Shaping a nanobody against a Theileria prefoldin subunit

A glutamate on one helix of this Theileria prefoldin subunit meets both CDR2 and CDR3 of our starting nanobody. Beside it lie hydrophobic helical side chains and a strand that pairs with CDR2. The structures and binding effects here, however believable, are computed and not measured.

Target: MTSVDAMKATMKRLEKERVTLLGQMEDVSQDSSEHRLVLKNLSKLPSDRKCYRIIGGVAVERTVEEVMPSLASHADMLDQLREKLKGHLDTLNTEINKLGESLQNTIKQQQSSN

Starting nanobody: QVQLQESGGGLVQAGGSLRLSCAASGSSVNSGMLTWYRQAPGKQREWVATMYRGIWLFYASSVEGRFTLSRDNAKNTVYLQMNSLKPEDTAVYYCNLYRGFDDYWGQGTQVTVSS

Here is the predicted structure of the unmutated complex.
């Protein structure tokens, strides 16, 4: 296996990881947006308005004031996760760019030593 | 592509019952906010009930205790069981799924409650 072949194999792996990571970030963003929309709509209701949670196939009665803190905490955790994934993506993009430069330079060196 | 199809509407006498269905394709009914709205002639669209992520159930005060959400995951379908129907429940009922920053709407199903 040449160094060019090894770098190409590594690049292919990193690109697949980037695609996976971007998909995870999109999913987390959608989840966070949906939680925040639910919270916005609940904030318009009386705090004692009945709502229900399905637990083990059974609808369990709750109130708006009981459910809002749980949903808000979950939305905050999703936003924190998104920030962590963004940091990972930034690191991965840097690795991909550096490897791309090294690959290009190695190819050019091989071509000019001909 | 996400598609929603309502069914189960019809004519019923006051005090009667109907069950509406919202069948989805292209996305799970549990994947976001699945909401029933209704619109009577000459009135604004009114929120009726929401199932969020297949777990959380919310109802408008006008229907609480009379209407019940449920689901059948195998059929990818959410149901609205409407009991103790009143003439003021007469409307076109719409199913909406909010998922992936998009709203998806069905065509609606007519419910008519005679006195």
């Amino acid at each position: 296996m040449t160094s060019v072949d090894a770098m190409k194999a590594t690049m292919k792996r990193l690109e697949k990881e980037r695609v996976t990571l971007l998909g995870q970030m999109e999913d987390v963003s959608q989840d966070s947006s949906e939680h925040r929309l639910v919270l916005k709509n609940l904030s318009k209701l009386p705090s004692d308005r009945k709502c229900y949670r399905i637990i083990g196939g059974v609808a369990v009665e709750r109130t708006v004031e009981e459910v809002m803190p749980s949903l808000a905490s979950h939305a905050d955790m999703l936003d924190q996760l998104r920030e962590k994934l963004k940091g990972h993506l930034d690191t991965l993009n840097t690795e991909i760019n550096k490897l791309g430069e090294s690959l290009q330079n190695t190819i050019k060196q091989q071509q000019s030593s001909n | 592509q996400v598609q929603l199809q309502e069914s189960g509407g019809g004519l019923v006498q006051a005090g009667g019952s109907l069950r509406l269905s919202c069948a989805a394709s292209g996305s799970s009914v549990n994947s976001g906010m699945l909401t029933w709205y209704r619109q009577a002639p000459g009135k604004q669209r009114e929120w009726v009930a929401t199932m969020y992520r297949g777990i959380w159930l919310f109802y408008a005060s006008s229907v609480e205790g009379r209407f019940t959400l449920s689901r059948d995951n195998a059929k990818n379908t959410v149901y609205l069981q409407m009991n103790s129907l009143k003439p003021e429940d007469t409307a076109v009922y719409y199913c909406n799924l909010y998922r992936g920053f998009d709203d998806y709407w069905g065509q609606g199903t007519q419910v008519t409650v005679s006195s």

Numbering runs sequentially along each chain, not by an antibody scheme. Every substitution is in the nanobody, and each candidate is compared with the baseline, the best design so far.

What does F101->Y do in CDR3, where the phenylalanine rests on target S29, Q30 and S33? Prediction: binding is stronger, and Y101 enters the baseline. The tyrosine packs on Q30 and S33, a polar patch that probably suits its hydroxyl. Elsewhere, nanobody Y52 gains contact with target L71, while nanobody I55 loses target R53.

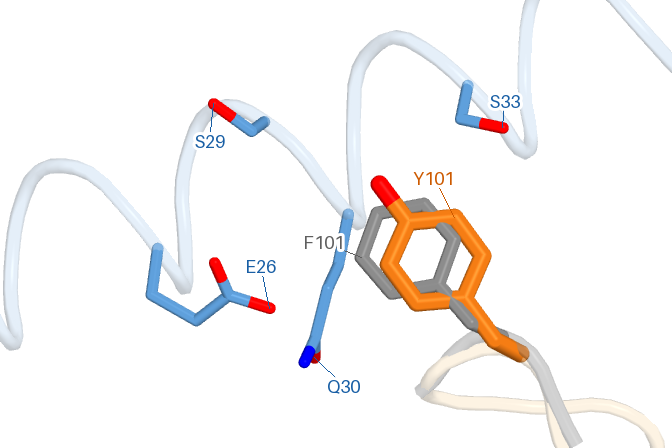
F101->Y near target S29, Q30 and S33, with the old side chain gray, the new one orange and target residues blue. Each close-up shows one of several predicted models, with close polar atoms joined by dashes; some don't hold up in repeat predictions, and the text doesn't count them.

How about Y98->F, at a CDR3 tyrosine lying against target E34 and L37? Prediction: affinity falls sharply. No reliable bound arrangement emerges. A polar group on the ring may matter here, although the tyrosine shows no hydrogen bond.

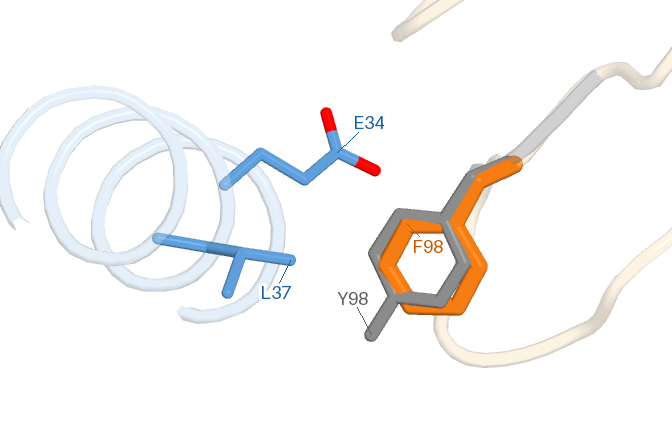
Y98->F overlaid on the baseline pose, with target E34 and L37.

CDR2's L57 pairs its backbone with target Y52 and packs against that residue and I54. What comes of L57->R? Prediction: binding is weaker. The model cannot place the nanobody with confidence, perhaps because a long, charged chain fits poorly between these hydrophobic neighbors.

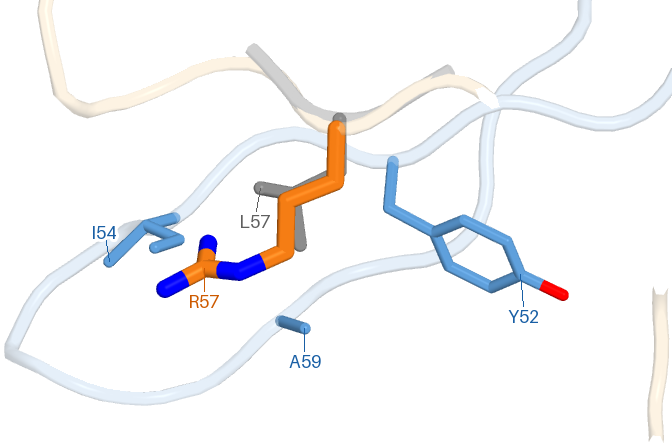
L57->R overlaid on the baseline pose, with target Y52, I54 and A59.

What follows from G54->F, at a CDR2 glycine that only grazes target I54? Prediction: the effect is strongly negative, with no dependable pose. Glycine allows backbone angles that other residues resist, and the loop may need them.

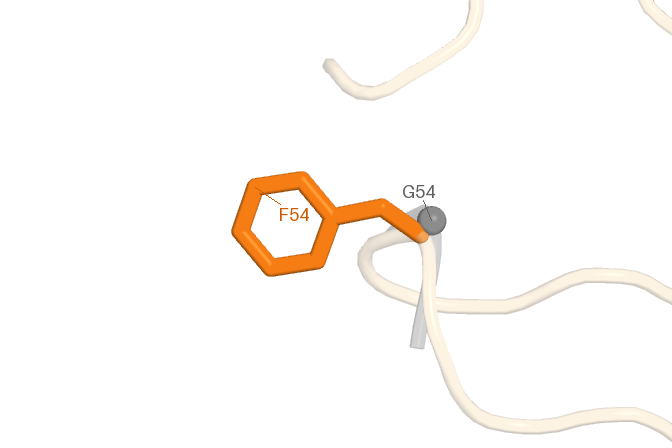
G54->F overlaid on the baseline pose, with no target residue near enough to draw.

Nanobody Y52, in CDR2, contacts target E34, H35, V38 and L71, and hydrogen bonds to the side chain and backbone of H35. How does Y52->F fare? Prediction: affinity rises, so F52 joins the baseline. The packing partners stay while the hydrogen bonds go. Those bonds may not repay the cost of taking a hydroxyl out of water.

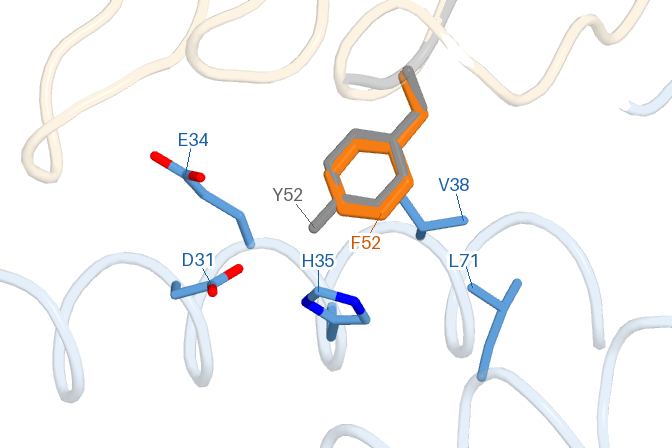
Y52->F among target E34, H35, V38 and L71.

What is the effect of W56->Y, where the CDR2 tryptophan covers target R53, V67 and L71? Prediction: binding is reduced. Tyrosine keeps these neighbors and adds a hydrogen bond to target S70. In this background, that may not make up for a smaller ring.

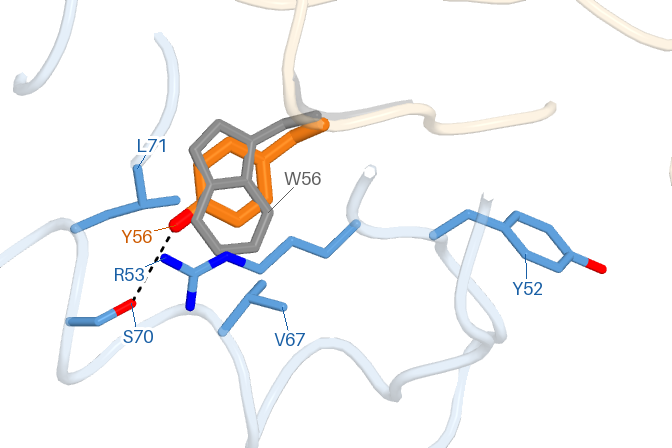
W56->Y beside target R53, V67, S70 and L71.

Nanobody G54 just brushes target I54. What does G54->F do now that the baseline carries F52? Prediction: binding is again much weaker. The pose remains uncertain, consistent with a loop that relies on glycine's flexibility.

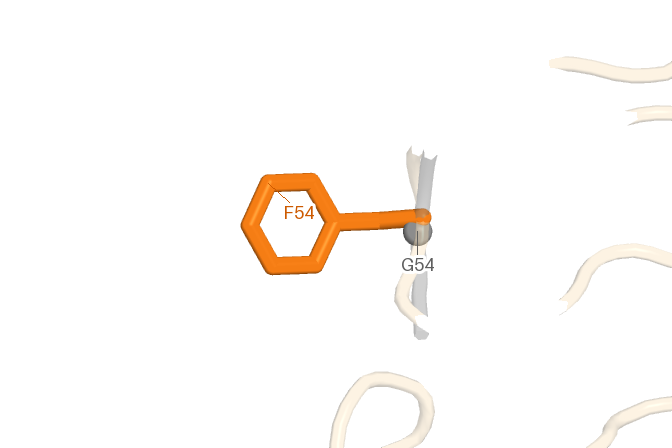
G54->F, with no target residue within drawing range.

In CDR1, M33 leans on target L37 and V38. What happens with M33->L? Prediction: the effect is positive, and L33 is carried forward. Leucine holds those contacts and also reaches target E34. Its branched, less flexible side chain plausibly fits the helix more snugly.

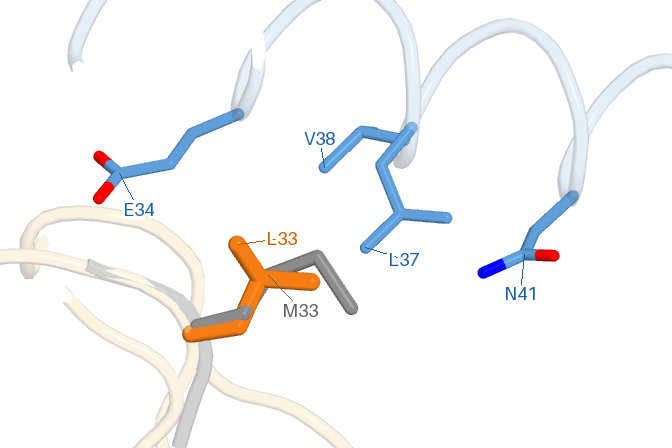
M33->L facing target E34, L37 and V38.

What about F52->Y, with the phenylalanine now seated among target E34, H35, V38 and L71? Prediction: affinity decreases steeply. The hydrogen bonds to H35 return, but the L71 contact is lost. This pocket seems to prefer a wholly nonpolar ring.

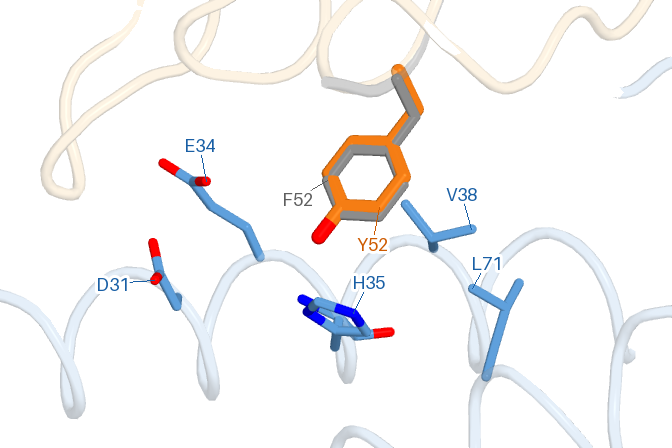
F52->Y among target E34, H35, V38 and L71.

S31 of CDR1 makes only glancing contact with target E34. Where does S31->D lead? Prediction: binding is essentially unchanged, and the serine stays. The aspartate finds no lasting partner, and nanobody G100 loses its backbone hydrogen bond to E34. Position 31 is probably too peripheral to matter much.

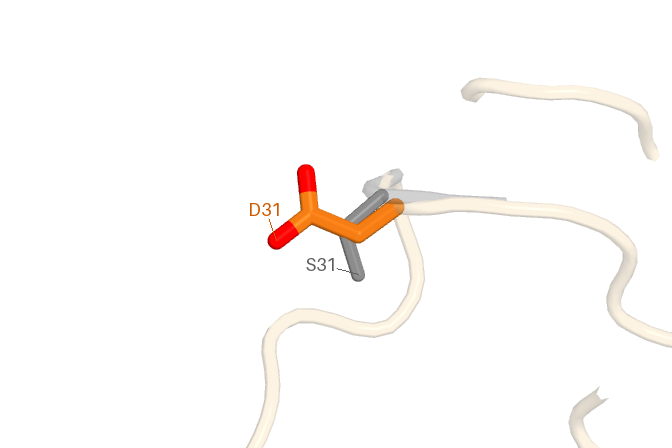
S31->D, with no target residue close enough to show.

What does Y59->W bring at the end of CDR2, where the tyrosine packs on target Y52 and its backbone hydrogen bonds to target R49? Prediction: affinity drops a long way. No convincing complex forms in the model. The larger ring may crowd the paired strands.

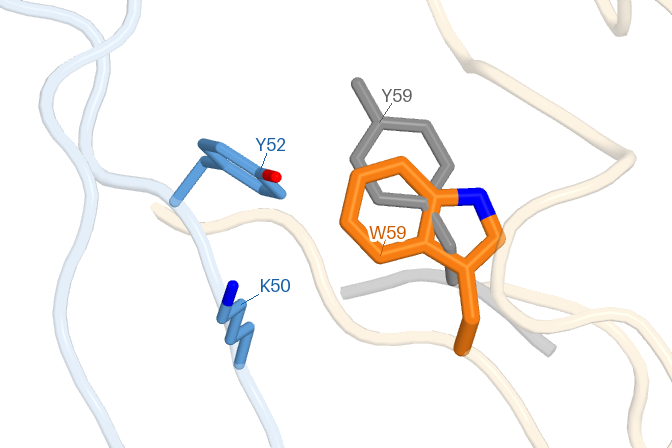
Y59->W next to target K50 and Y52.

How does L57->M play out, at the leucine that pairs with target Y52 and nestles between it and I54? Prediction: binding is greatly reduced, with no trustworthy pose. Methionine is hydrophobic, so charge alone cannot explain the results here. Leucine's compact, branched shape may be what counts.

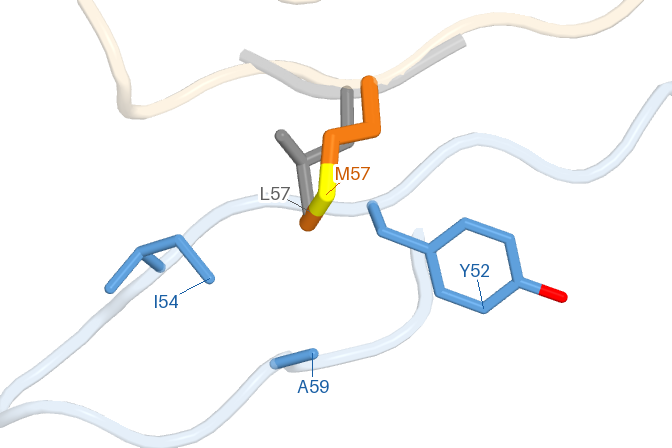
L57->M beside target Y52, I54 and A59.

Nanobody R53, in CDR2, forms salt bridges with target D31 and E34. What does R53->K change? Prediction: affinity increases, and the baseline takes K53. Lysine bridges the same acidic residues, so the contacts do not explain the gain.

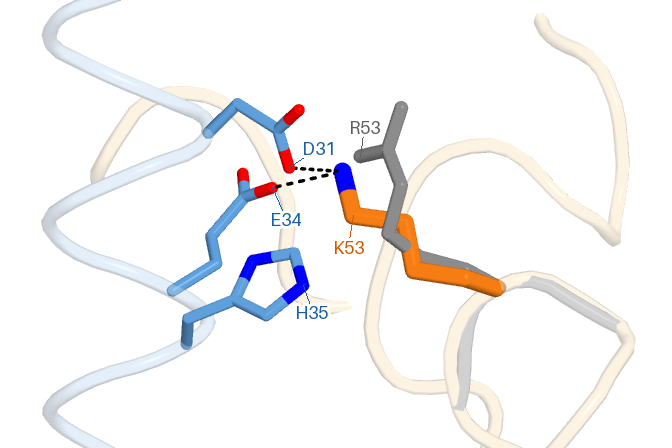
R53->K near target D31, E34 and H35.

With K53 next door, what does F52->Y do to the ring that packs on target E34, H35, V38 and L71? Prediction: the effect is markedly negative. This time the binding mode itself is in doubt, again suggesting that a hydroxyl is unwelcome here.

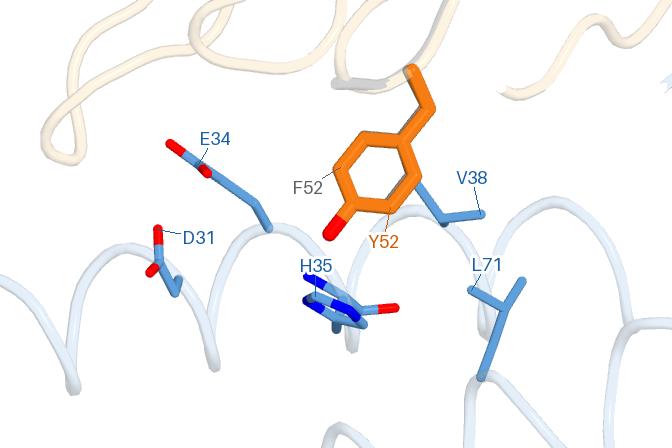
F52->Y with target D31, E34, H35, V38 and L71.

What happens when W56->Y comes together with Y98->H? The tryptophan lies on target R53, V67 and L71, and the CDR3 tyrosine now touches just target L37. Prediction: binding is improved, and both substitutions enter the baseline. Each new ring keeps its predecessor's partners, leaving the gain unexplained. W56->Y alone is unfavorable on an earlier baseline, but Y98->H is never tested alone, so the credit belongs to the pair.

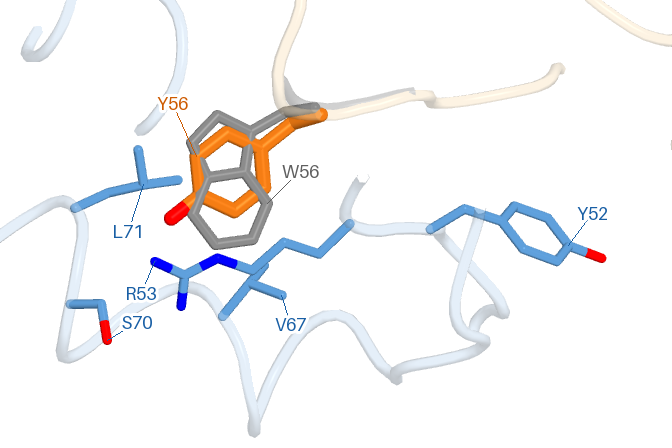
W56->Y with target R53, V67 and L71.

How do I55->V and G100->K fare together? CDR2's I55 pairs backbone to backbone with target I54, while the backbone of CDR3's G100 hydrogen bonds to target E34. Prediction: affinity falls. The backbone bonds survive and K100 reaches target Q30, but nanobody Y101 loses its hold on Q30 and S33. Lysine may be displacing its neighbor, though the valine could also contribute.

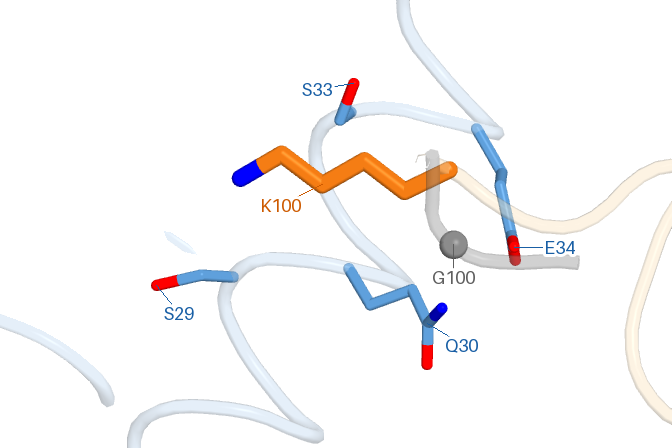
G100->K near target Q30, S33 and E34.

What results from L33->F, where the CDR1 leucine meets target E34, L37 and V38? Prediction: binding is far weaker. The ring keeps E34 and V38 but loses L37. Nanobody K53, H98 and Y101 also lose packing on target H35, L37 and Q30, respectively, as though the extra bulk props the interface open.

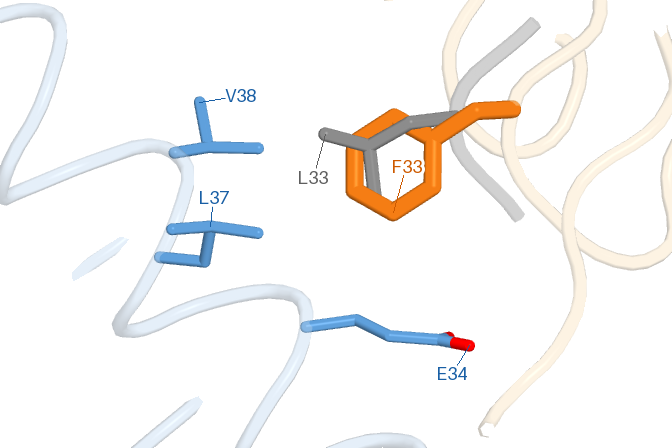
L33->F against target E34, L37 and V38.

What is the effect of I55->D, at the residue whose backbone pairs with target I54? Prediction: affinity holds about level, and I55 remains. The pairing persists, and nanobody Y56 gains a hydrogen bond to target R53. This position appears to work mainly through its backbone.

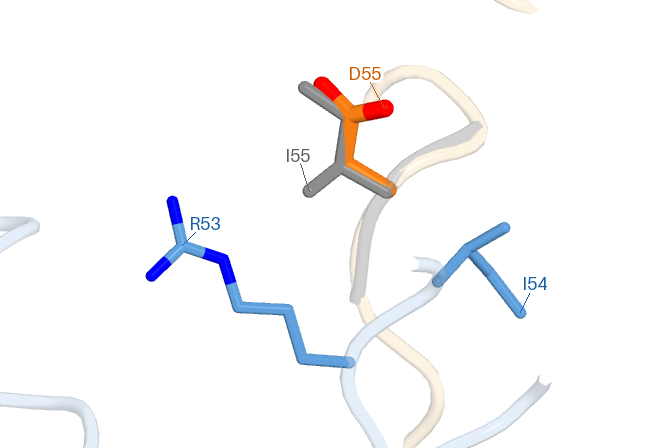
I55->D beside target R53 and I54.

On the current baseline, what does S31->D do at the serine skimming target E34? Prediction: the effect is roughly neutral, and the baseline stands. Aspartate likewise only skims E34, as expected at the rim of an interface.

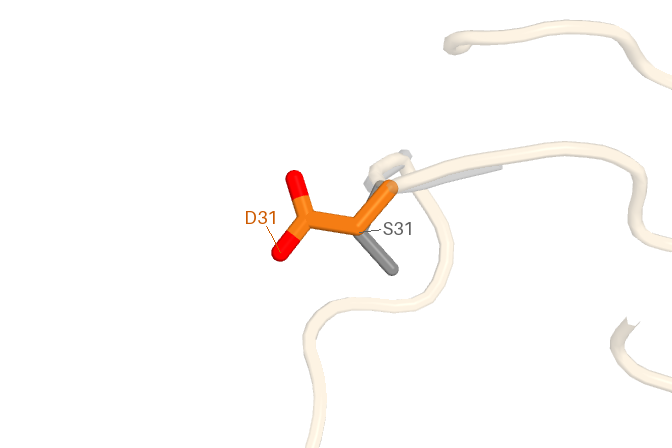
S31->D, with no target residue in drawing range.

The best design carries M33->L, Y52->F, R53->K, W56->Y, Y98->H and F101->Y. Its interface is modelled with confidence, and its predicted binding is much stronger than that of the starting nanobody.

Final nanobody: QVQLQESGGGLVQAGGSLRLSCAASGSSVNSGLLTWYRQAPGKQREWVATMFKGIYLFYASSVEGRFTLSRDNAKNTVYLQMNSLKPEDTAVYYCNLHRGYDDYWGQGTQVTVSS

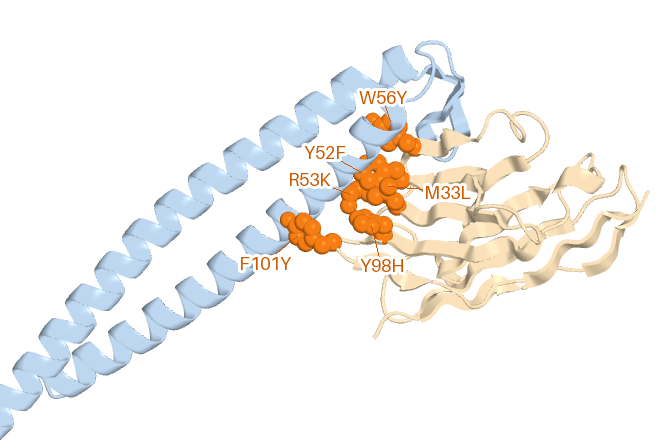
The final complex, with the target pale blue, the nanobody pale orange and the substituted side chains as orange spheres.

On this target's helical face, the predictions favor close-fitting nonpolar side chains: nanobody L33 against target L37 and V38, and F52 among target E34, H35, V38 and L71. Nanobody F58, never varied, adds packing on target V38, L42 and C51. A positive charge at nanobody position 53, preferably lysine, meets target D31 and E34.

Along the target strand, the modelled interface rests on backbone bonds from nanobody positions 55, 57 and 59, with leucine favored at 57, tyrosine at 59 and glycine nearby at 54. Nanobody Y56 and H98 are favored as a pair. In CDR3, G100 bonds to target E34, and Y101 packs on target Q30 and S33 while hydrogen bonding to the backbone of S29.

The predictions argue against phenylalanine at nanobody positions 33, 54 and 98, tyrosine at 52, arginine or methionine at 57, tryptophan at 59, and V55 combined with K100. Aspartate at 31 or 55 is tolerated but offers no predicted gain.